Target, the DUF4258 domain-containing protein from Photobacterium: MYLSKHVQQRMIERGLTINDIDLAIKYGLIVKNKSREDNVVTFERNGIYVIATNGWEPSVITAFVKEYY

Starting binder, a 94-residue minibinder: GVEIIRVRNPLLENVSPKVEKKLKNLPSFTKKKTKKFGDKTVTLTYIKDKGTFELSIEVPVSDFSESERLKLKDEAVSEINFARAKFEMSLENQ

The two are predicted to dock like this:
């Protein structure tokens, strides 16, 4: 799993751990109305959203927590 | 020996009625792809059956260390979830 320094900084700001990201990609539900782009998928697990590309050695585009609680 | 890594995901999870109908009418299939793993390659076998989407990797233990085999399993879990998502989304777009 690839995390740029920019994404890592946003994770700190949002209170997200590497484990949160990893579990969302592996076991999260697919957000079906998000992606029409080739290798981009949005995963949701426990209110955490991860947008990533490629399933093999995934690159994380961004991650955030659901704003409504 | 050979270790076989297998991971499975259900196909009908969180899909539209359009996709659900298409999945129920699709025959089973097998598709193979090669992927890079460091300086090595592995062959991924994708198997769609009724209600499941499976990924398997045949891993000769003489060619891959224990840590490499654990990493391959970890990558397989990520890959099957992506591959299922892309497959289901492709049916939505038909």
């Amino acid at each position: 799993m690839y995390l740029s320094k920019h994404v890592q900084q946003r994770m700190i700001e949002r209170g997200l751990t590497i484990n949160d990201i990893d579990l969302a990609i592996k076991y999260g539900l697919i957000v079906k109305n998000k992606s029409r782009e080739d290798n981009v998928v949005t995963f949701e697990r426990n209110g955490i959203y991860v947008i990533a590309t490629n399933g093999w050695e995934p690159s994380v585009i961004t991650a955030f927590v659901k704003e409504y609680y | 020996g050979v270790e076989i890594i297998r991971v499975r995901n259900p196909l009908l999870e969180n899909v539209s009625p359009k996709v659900e109908k298409k999945l129920k009418n699709l025959p089973s299939f097998t598709k193979k792809k090669t992927k890079k793993f460091g300086d090595k390659t592995v062959t991924l076998t994708y198997i769609k059956d009724k209600g499941t989407f499976e990924l398997s990797i045949e891993v000769p233990v003489s060619d891959f260390s224990e840590s490499e085999r654990l990493k391959l399993k970890d990558e397989a879990v990520s890959e099957i979830n992506f591959a299922r998502a892309k497959f289901e989304m492709s049916l939505e777009n038909q």

All structures and outcomes here are computed, with no experimental measurement behind them.

## Candidate 1: F82A

F82A ranks far worse than the starting design. F82, on the binder's second helix, rests against target N39, V41, F43 and the stretch from A52 to G55. With alanine there, the model finds no reliable placement for the binder. A methyl group probably leaves too much of this partly hydrophobic surface uncovered, and the start remains the working design.

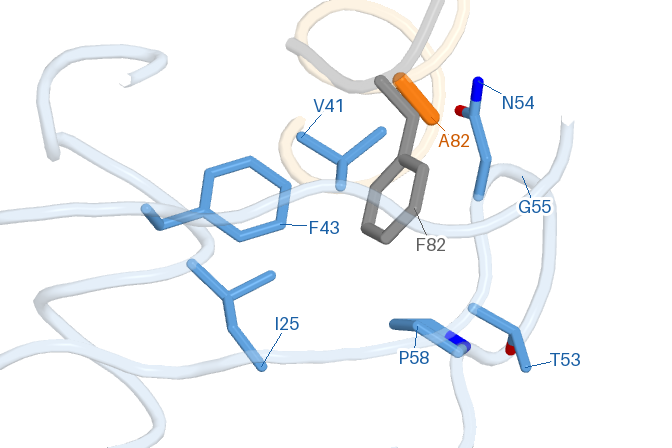
F82A near target V41, F43 and T53 to G55, with the old side chain in gray, the new one in orange and target residues in blue. Dashes in these pictures mark polar contacts in a single prediction; a bond that most other predictions lack is treated as absent in the text.

## Candidate 2: E79R

With E79R, the binder ranks worse. E79, also on the second helix, lies against target G55 and W56. Its backbone hydrogen bonds to that of G55, and its side chain to that of W56. The arginine variant has no dependable pose, plausibly because arginine cannot accept a hydrogen bond as a carboxylate does. E79 stays.

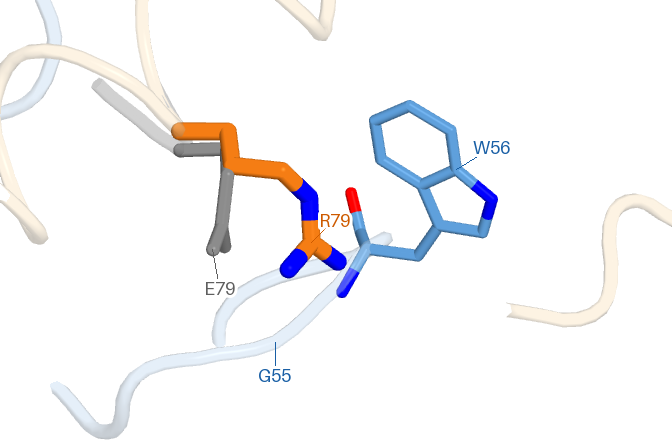
E79R beside target G55 and W56.

## Candidate 3: E75K

E75K ranks better and becomes the working design. On the second helix, E75 touches target W56 and E57 and hydrogen bonds to the E57 backbone, putting one acid beside another. Lysine still lies against W56, hydrogen bonds to its backbone and forms a salt bridge with E57. The gain likely comes from pairing opposite charges while keeping the tryptophan covered.

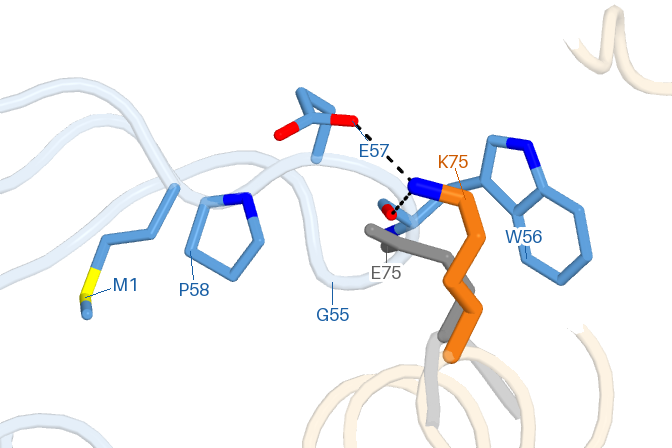
E75K with target G55, W56, E57 and P58.

## Candidate 4: L72E

The second-helix change L72E ranks far worse and is dropped. L72 is among the binder residues that enclose target W56, along with V42, L44 and I57 on the strands. With glutamate, no convincing complex is predicted. Burying a charge in this hydrophobic pocket is probably too costly.

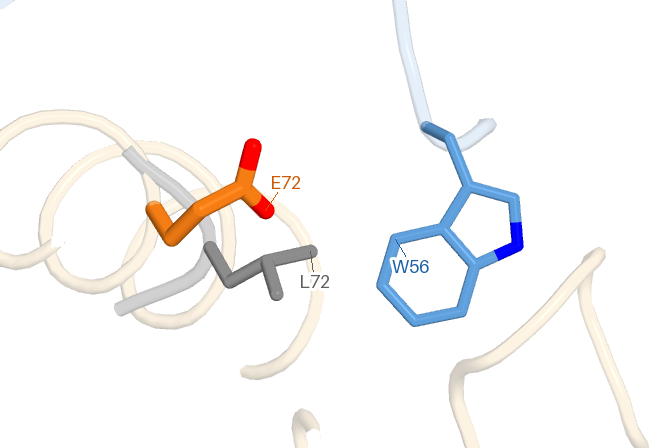
L72E next to target W56.

## Candidate 5: F82Y

Changing F82 to tyrosine, F82Y, gives a candidate that ranks better. The ring keeps its contacts with target V41, F43 and T53 to G55, gives up A52 and now reaches N39. It also hydrogen bonds to the backbones of target N39 and N54. The added hydroxyl appears to satisfy polar groups at the edge of the patch without sacrificing aromatic packing. Y82 joins K75 in the working design.

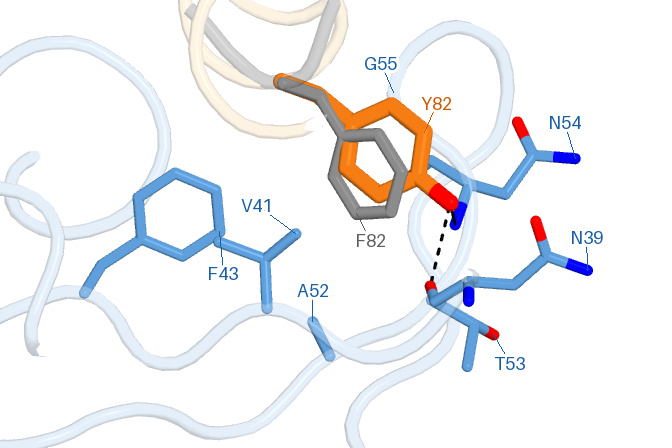
F82Y among target N39, V41, F43 and A52 to G55.

## Candidate 6: K35F and N93S

Together, K35F and N93S rank far worse, and neither is kept. K35, on the binder's second strand, leans on target W56, while N93, late in the second helix, only grazes target D38. The double variant cannot be placed with confidence. A rigid ring crowding W56 is the more likely cause, but neither change is tested alone.

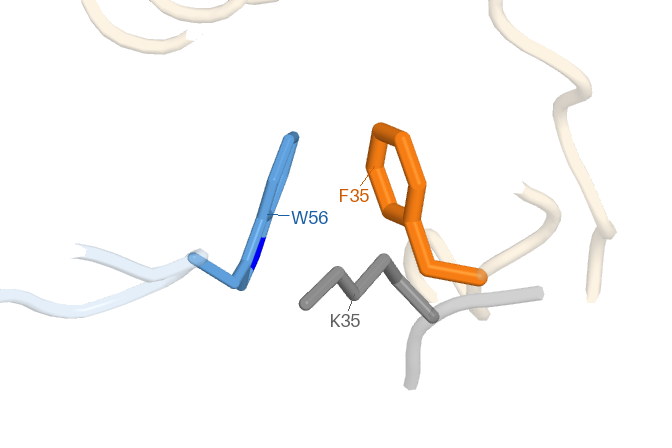
K35F beside target W56.

## Candidate 7: Y82L

Y82L ranks far worse than the working design. Leucine still touches target V41, F43, N54 and G55, but loses the contacts with N39 and T53 and the tyrosine's hydrogen bonds. Taken with the alanine result, this suggests that hydrophobicity is not enough and that the site needs the reach and flat face of an aromatic ring. Tyrosine is retained.

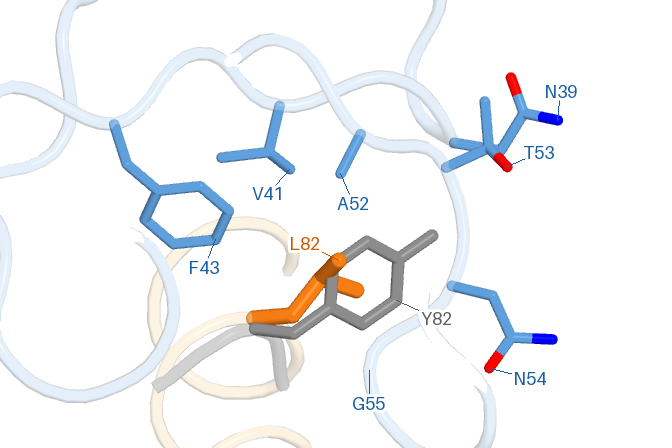
Y82L against target N39, V41, F43 and A52 to G55.

## Candidate 8: E13K

The ranking is essentially unchanged by E13K. Position 13 lies in a binder loop, where glutamate and lysine alike only brush target L29. Neither has a charged partner on the target, which may be why reversing the charge matters so little. The working design keeps E13.

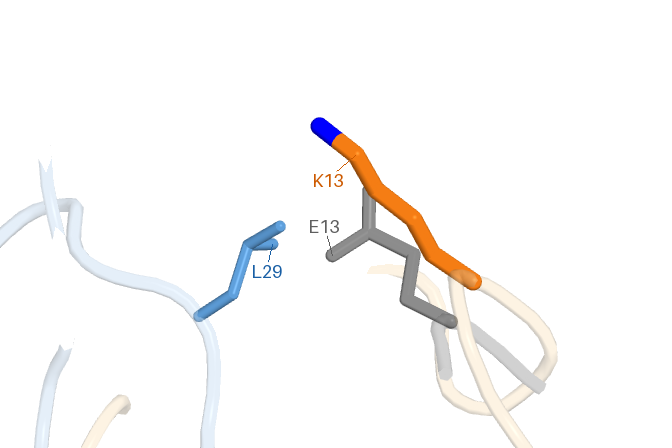
E13K near target L29.

## Candidate 9: A76V and N81F

This pair of second-helix changes, A76V and N81F, ranks far worse. A76 makes only slight contact with target W56. N81 hydrogen bonds to the backbones of target I25, K26 and G28 and sits against K26 and F43. No trustworthy pose emerges for the variant. Phenylalanine cannot make those side-chain hydrogen bonds, and valine could crowd W56, so either change may be responsible. Both are discarded.

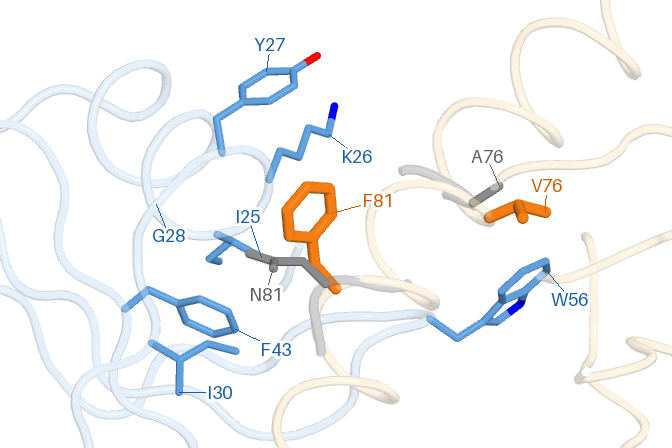
N81F and A76V with target I25 to G28, I30, F43 and W56.

## Candidate 10: K75Y

With K75Y, the design ranks far worse, so lysine stays. K75 combines packing on target W56, a hydrogen bond to its backbone and a salt bridge to target E57. The tyrosine variant yields no reliable pose. A neutral ring cannot pair with E57, and it may also fit poorly where a flexible chain lay.

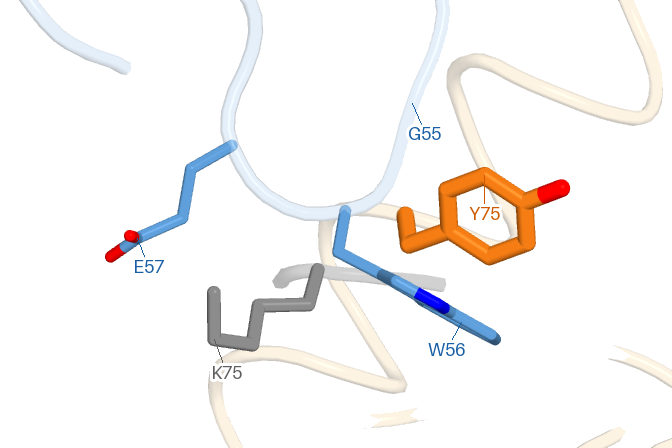
K75Y beside target G55, W56 and E57.

## Candidate 11: E13S

E13S ranks level with the working design and is not adopted. Serine, like the glutamate it replaces, makes only marginal contact with target L29. Acidic, basic and small neutral side chains all fare alike here, so this loop position seems to contribute little.

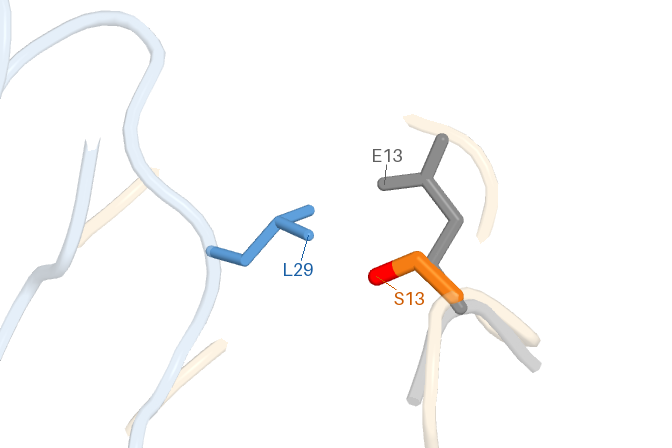
E13S near target L29.

## Candidate 12: V15Y and S78H

Combining V15Y with S78H leaves the ranking about where it was. In the binder loop, V15 skims target K32, whereas tyrosine finds no lasting contact. On the second helix, S78 hydrogen bonds to the target G55 backbone; histidine instead bonds to target D22 and rests on I25, K26 and P58.

Elsewhere, binder E79 loses its backbone hydrogen bond with G55, and binder K86 its bond to target N39. Gains and losses may cancel, and neither change is carried forward.

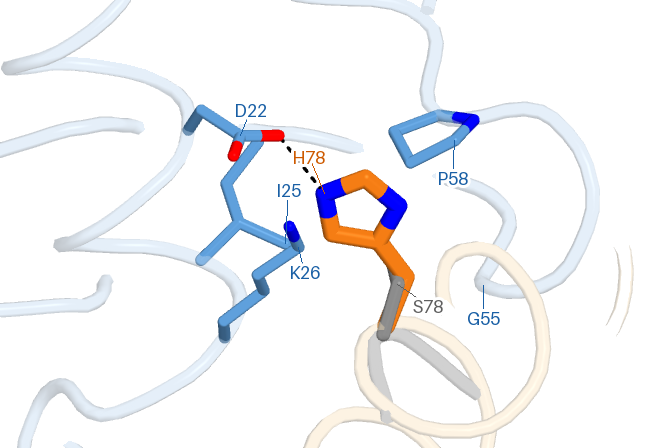
S78H with target D22, I25, K26, G55 and P58.

## Candidate 13: V77I and E88Q

V77I with E88Q, both on the second helix, ranks better. Isoleucine sits against target K26 and Y27, just as valine does. E88 has no persistent target contact, while glutamine lightly touches target I30. Binder N14 also gains packing against target L29. A slightly larger hydrophobic side chain at 77 may fit more snugly, but the contacts do not clearly explain the gain or assign it to either change. Both enter the working design.

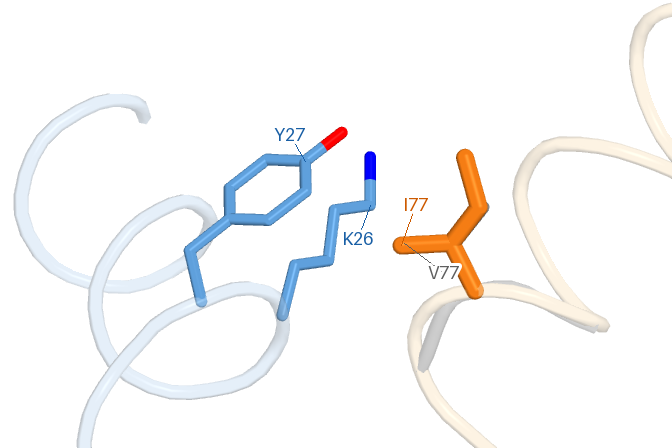
V77I against target K26 and Y27.

## Candidate 14: E79F

E79F ranks far worse. Phenylalanine preserves the packing on target G55 and W56 and the backbone hydrogen bond with G55. However, the side-chain bond to the W56 backbone disappears, as does the bond from binder S78 to G55. As with arginine, the missing carboxylate is a likely cause, and ring bulk may add to the cost. The glutamate is kept.

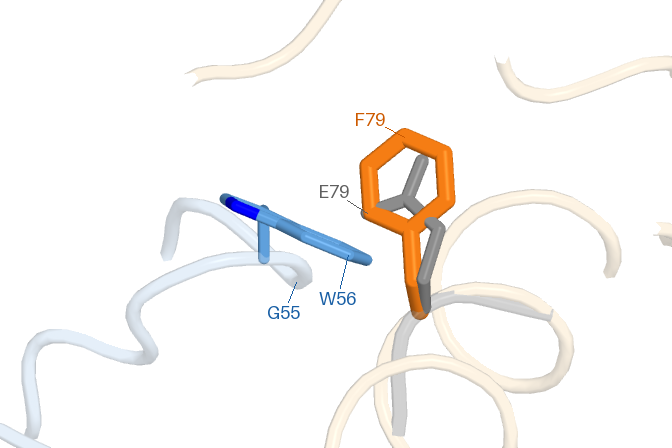
E79F beside target G55 and W56.

## Candidate 15: K75Y

Made on the working design that now includes I77 and Q88, K75Y ranks far worse. Tyrosine lies on target G55 and W56, without lysine's hydrogen bond or its salt bridge to target E57, and the binder shifts.

In the new pose, binder F37 meets W56, binder K71 pairs with E57 and binder D74 packs against target K26. Meanwhile, binder L44 leaves W56, and binder N14 loses its hold on target L29 and I30. The new contacts apparently do not make up for the old, and K75 remains.

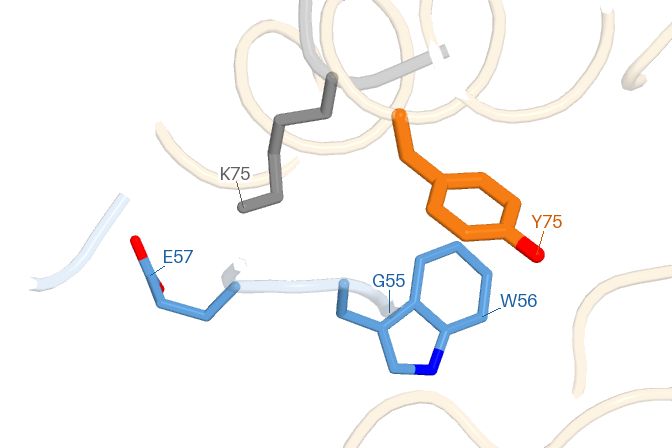
K75Y with target G55, W56 and E57.

## Candidate 16: G51K

G51K ranks about the same and is set aside. Neither glycine nor lysine at this binder loop position makes sustained contact with the target. The hydrogen bond from binder S78 to target G55 is lost without an evident penalty, which suggests that it is not essential.

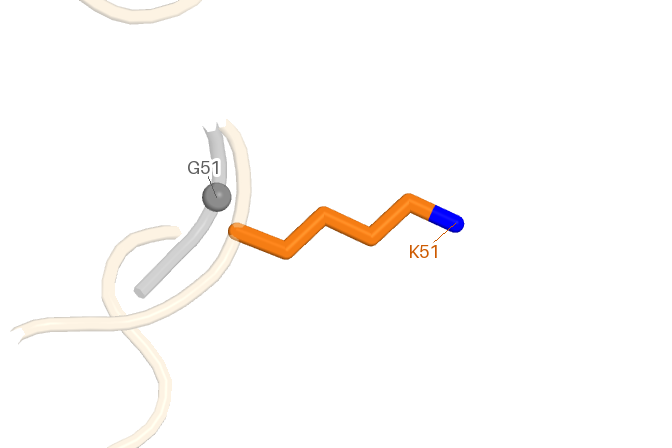
G51K, with no target residue close enough to be drawn.

## Candidate 17: D74N

Little changes in the ranking with D74N. On the second helix, D74 forms a salt bridge with target K26 but also sits near the like charge of target D22. Asparagine removes that repulsion and trades the salt bridge for a hydrogen bond to K26. The effects plausibly offset each other, and D74 stays.

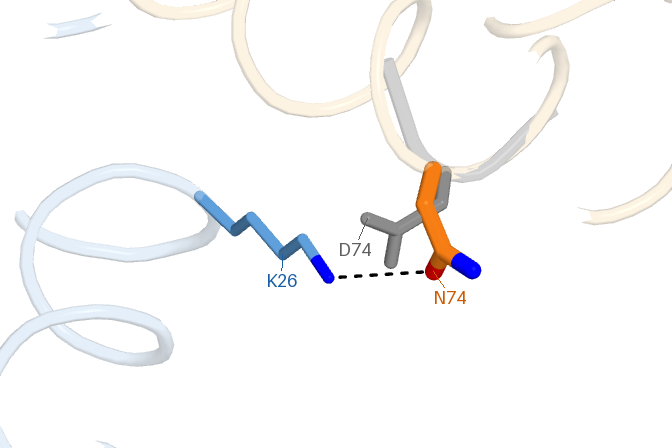
D74N beside target K26.

## Candidate 18: I77M and E79I

The combination of I77M and E79I ranks worse and is not kept. Methionine maintains contact with target K26 and Y27. Isoleucine at 79 keeps the packing on target G55 and W56 and the backbone bond with G55, but has no side-chain bond to W56. Binder S78 and N81 lose hydrogen bonds to the target G55 and K26 backbones, respectively, and binder M89 leaves target I30. The result fits the other replacements of E79, though methionine may share the blame.

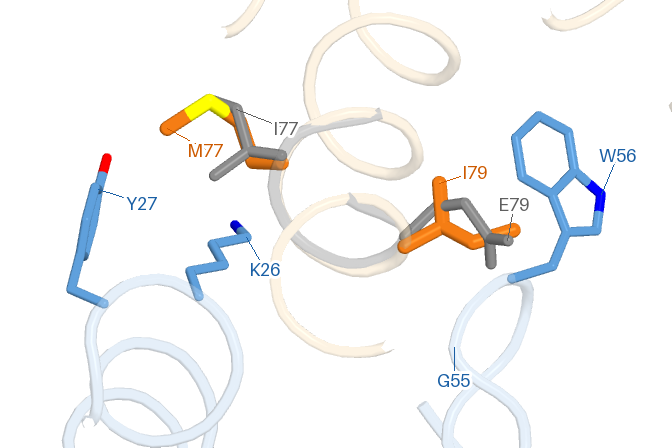
E79I and I77M with target K26, Y27, G55 and W56.

## The final design

Candidate 13 is the best overall, carrying E75K, V77I, F82Y and E88Q. It ranks far better than the start, and its interface is predicted with confidence.

Final sequence: GVEIIRVRNPLLENVSPKVEKKLKNLPSFTKKKTKKFGDKTVTLTYIKDKGTFELSIEVPVSDFSESERLKLKDKAISEINYARAKFQMSLENQ

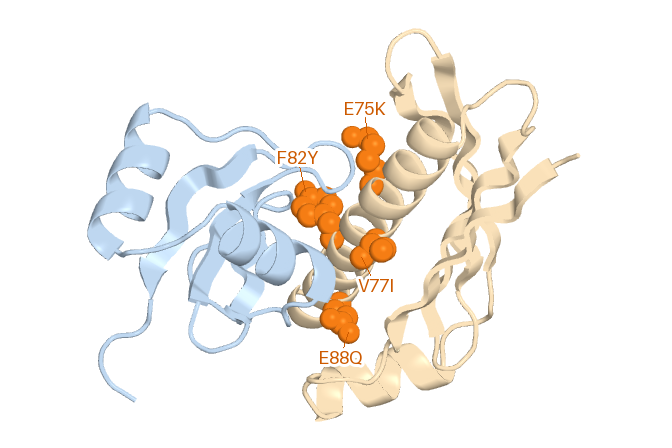
The whole final complex, with the target in pale blue, the binder in pale orange and side chains that differ from the start as orange spheres.

## What this target wants

The predictions favor a binder that encloses target W56 and engages the backbone around it. Binder V42, L44, I57 and L72 provide hydrophobic walls, K35 lies alongside, and the K36 backbone hydrogen bonds to W56. Position 72 is best kept hydrophobic. Position 75 favors lysine, which covers W56 and pairs with target E57. Position 79 favors glutamate, whose side chain bonds to the W56 backbone.

The other main anchor is binder position 82, over target V41, F43 and T53 to G55. It favors an aromatic ring, with tyrosine the best tried, probably because its hydroxyl reaches the target backbone.

Around these anchors, the favored design has N81 bonding to the backbones of target I25, K26 and G28, I77 against target K26 and Y27, and N14 bonding to the target I30 backbone. I77 and Q88 are supported only as a pair. Binder positions 13, 51 and 74 tolerate the changes tried without improving.

The predictions argue against alanine or leucine at 82, an acid at 72, tyrosine or a return to glutamate at 75, and replacing the carboxylate at 79. Phenylalanine at 35 or 81 is also suspect, although each is tested only alongside another change.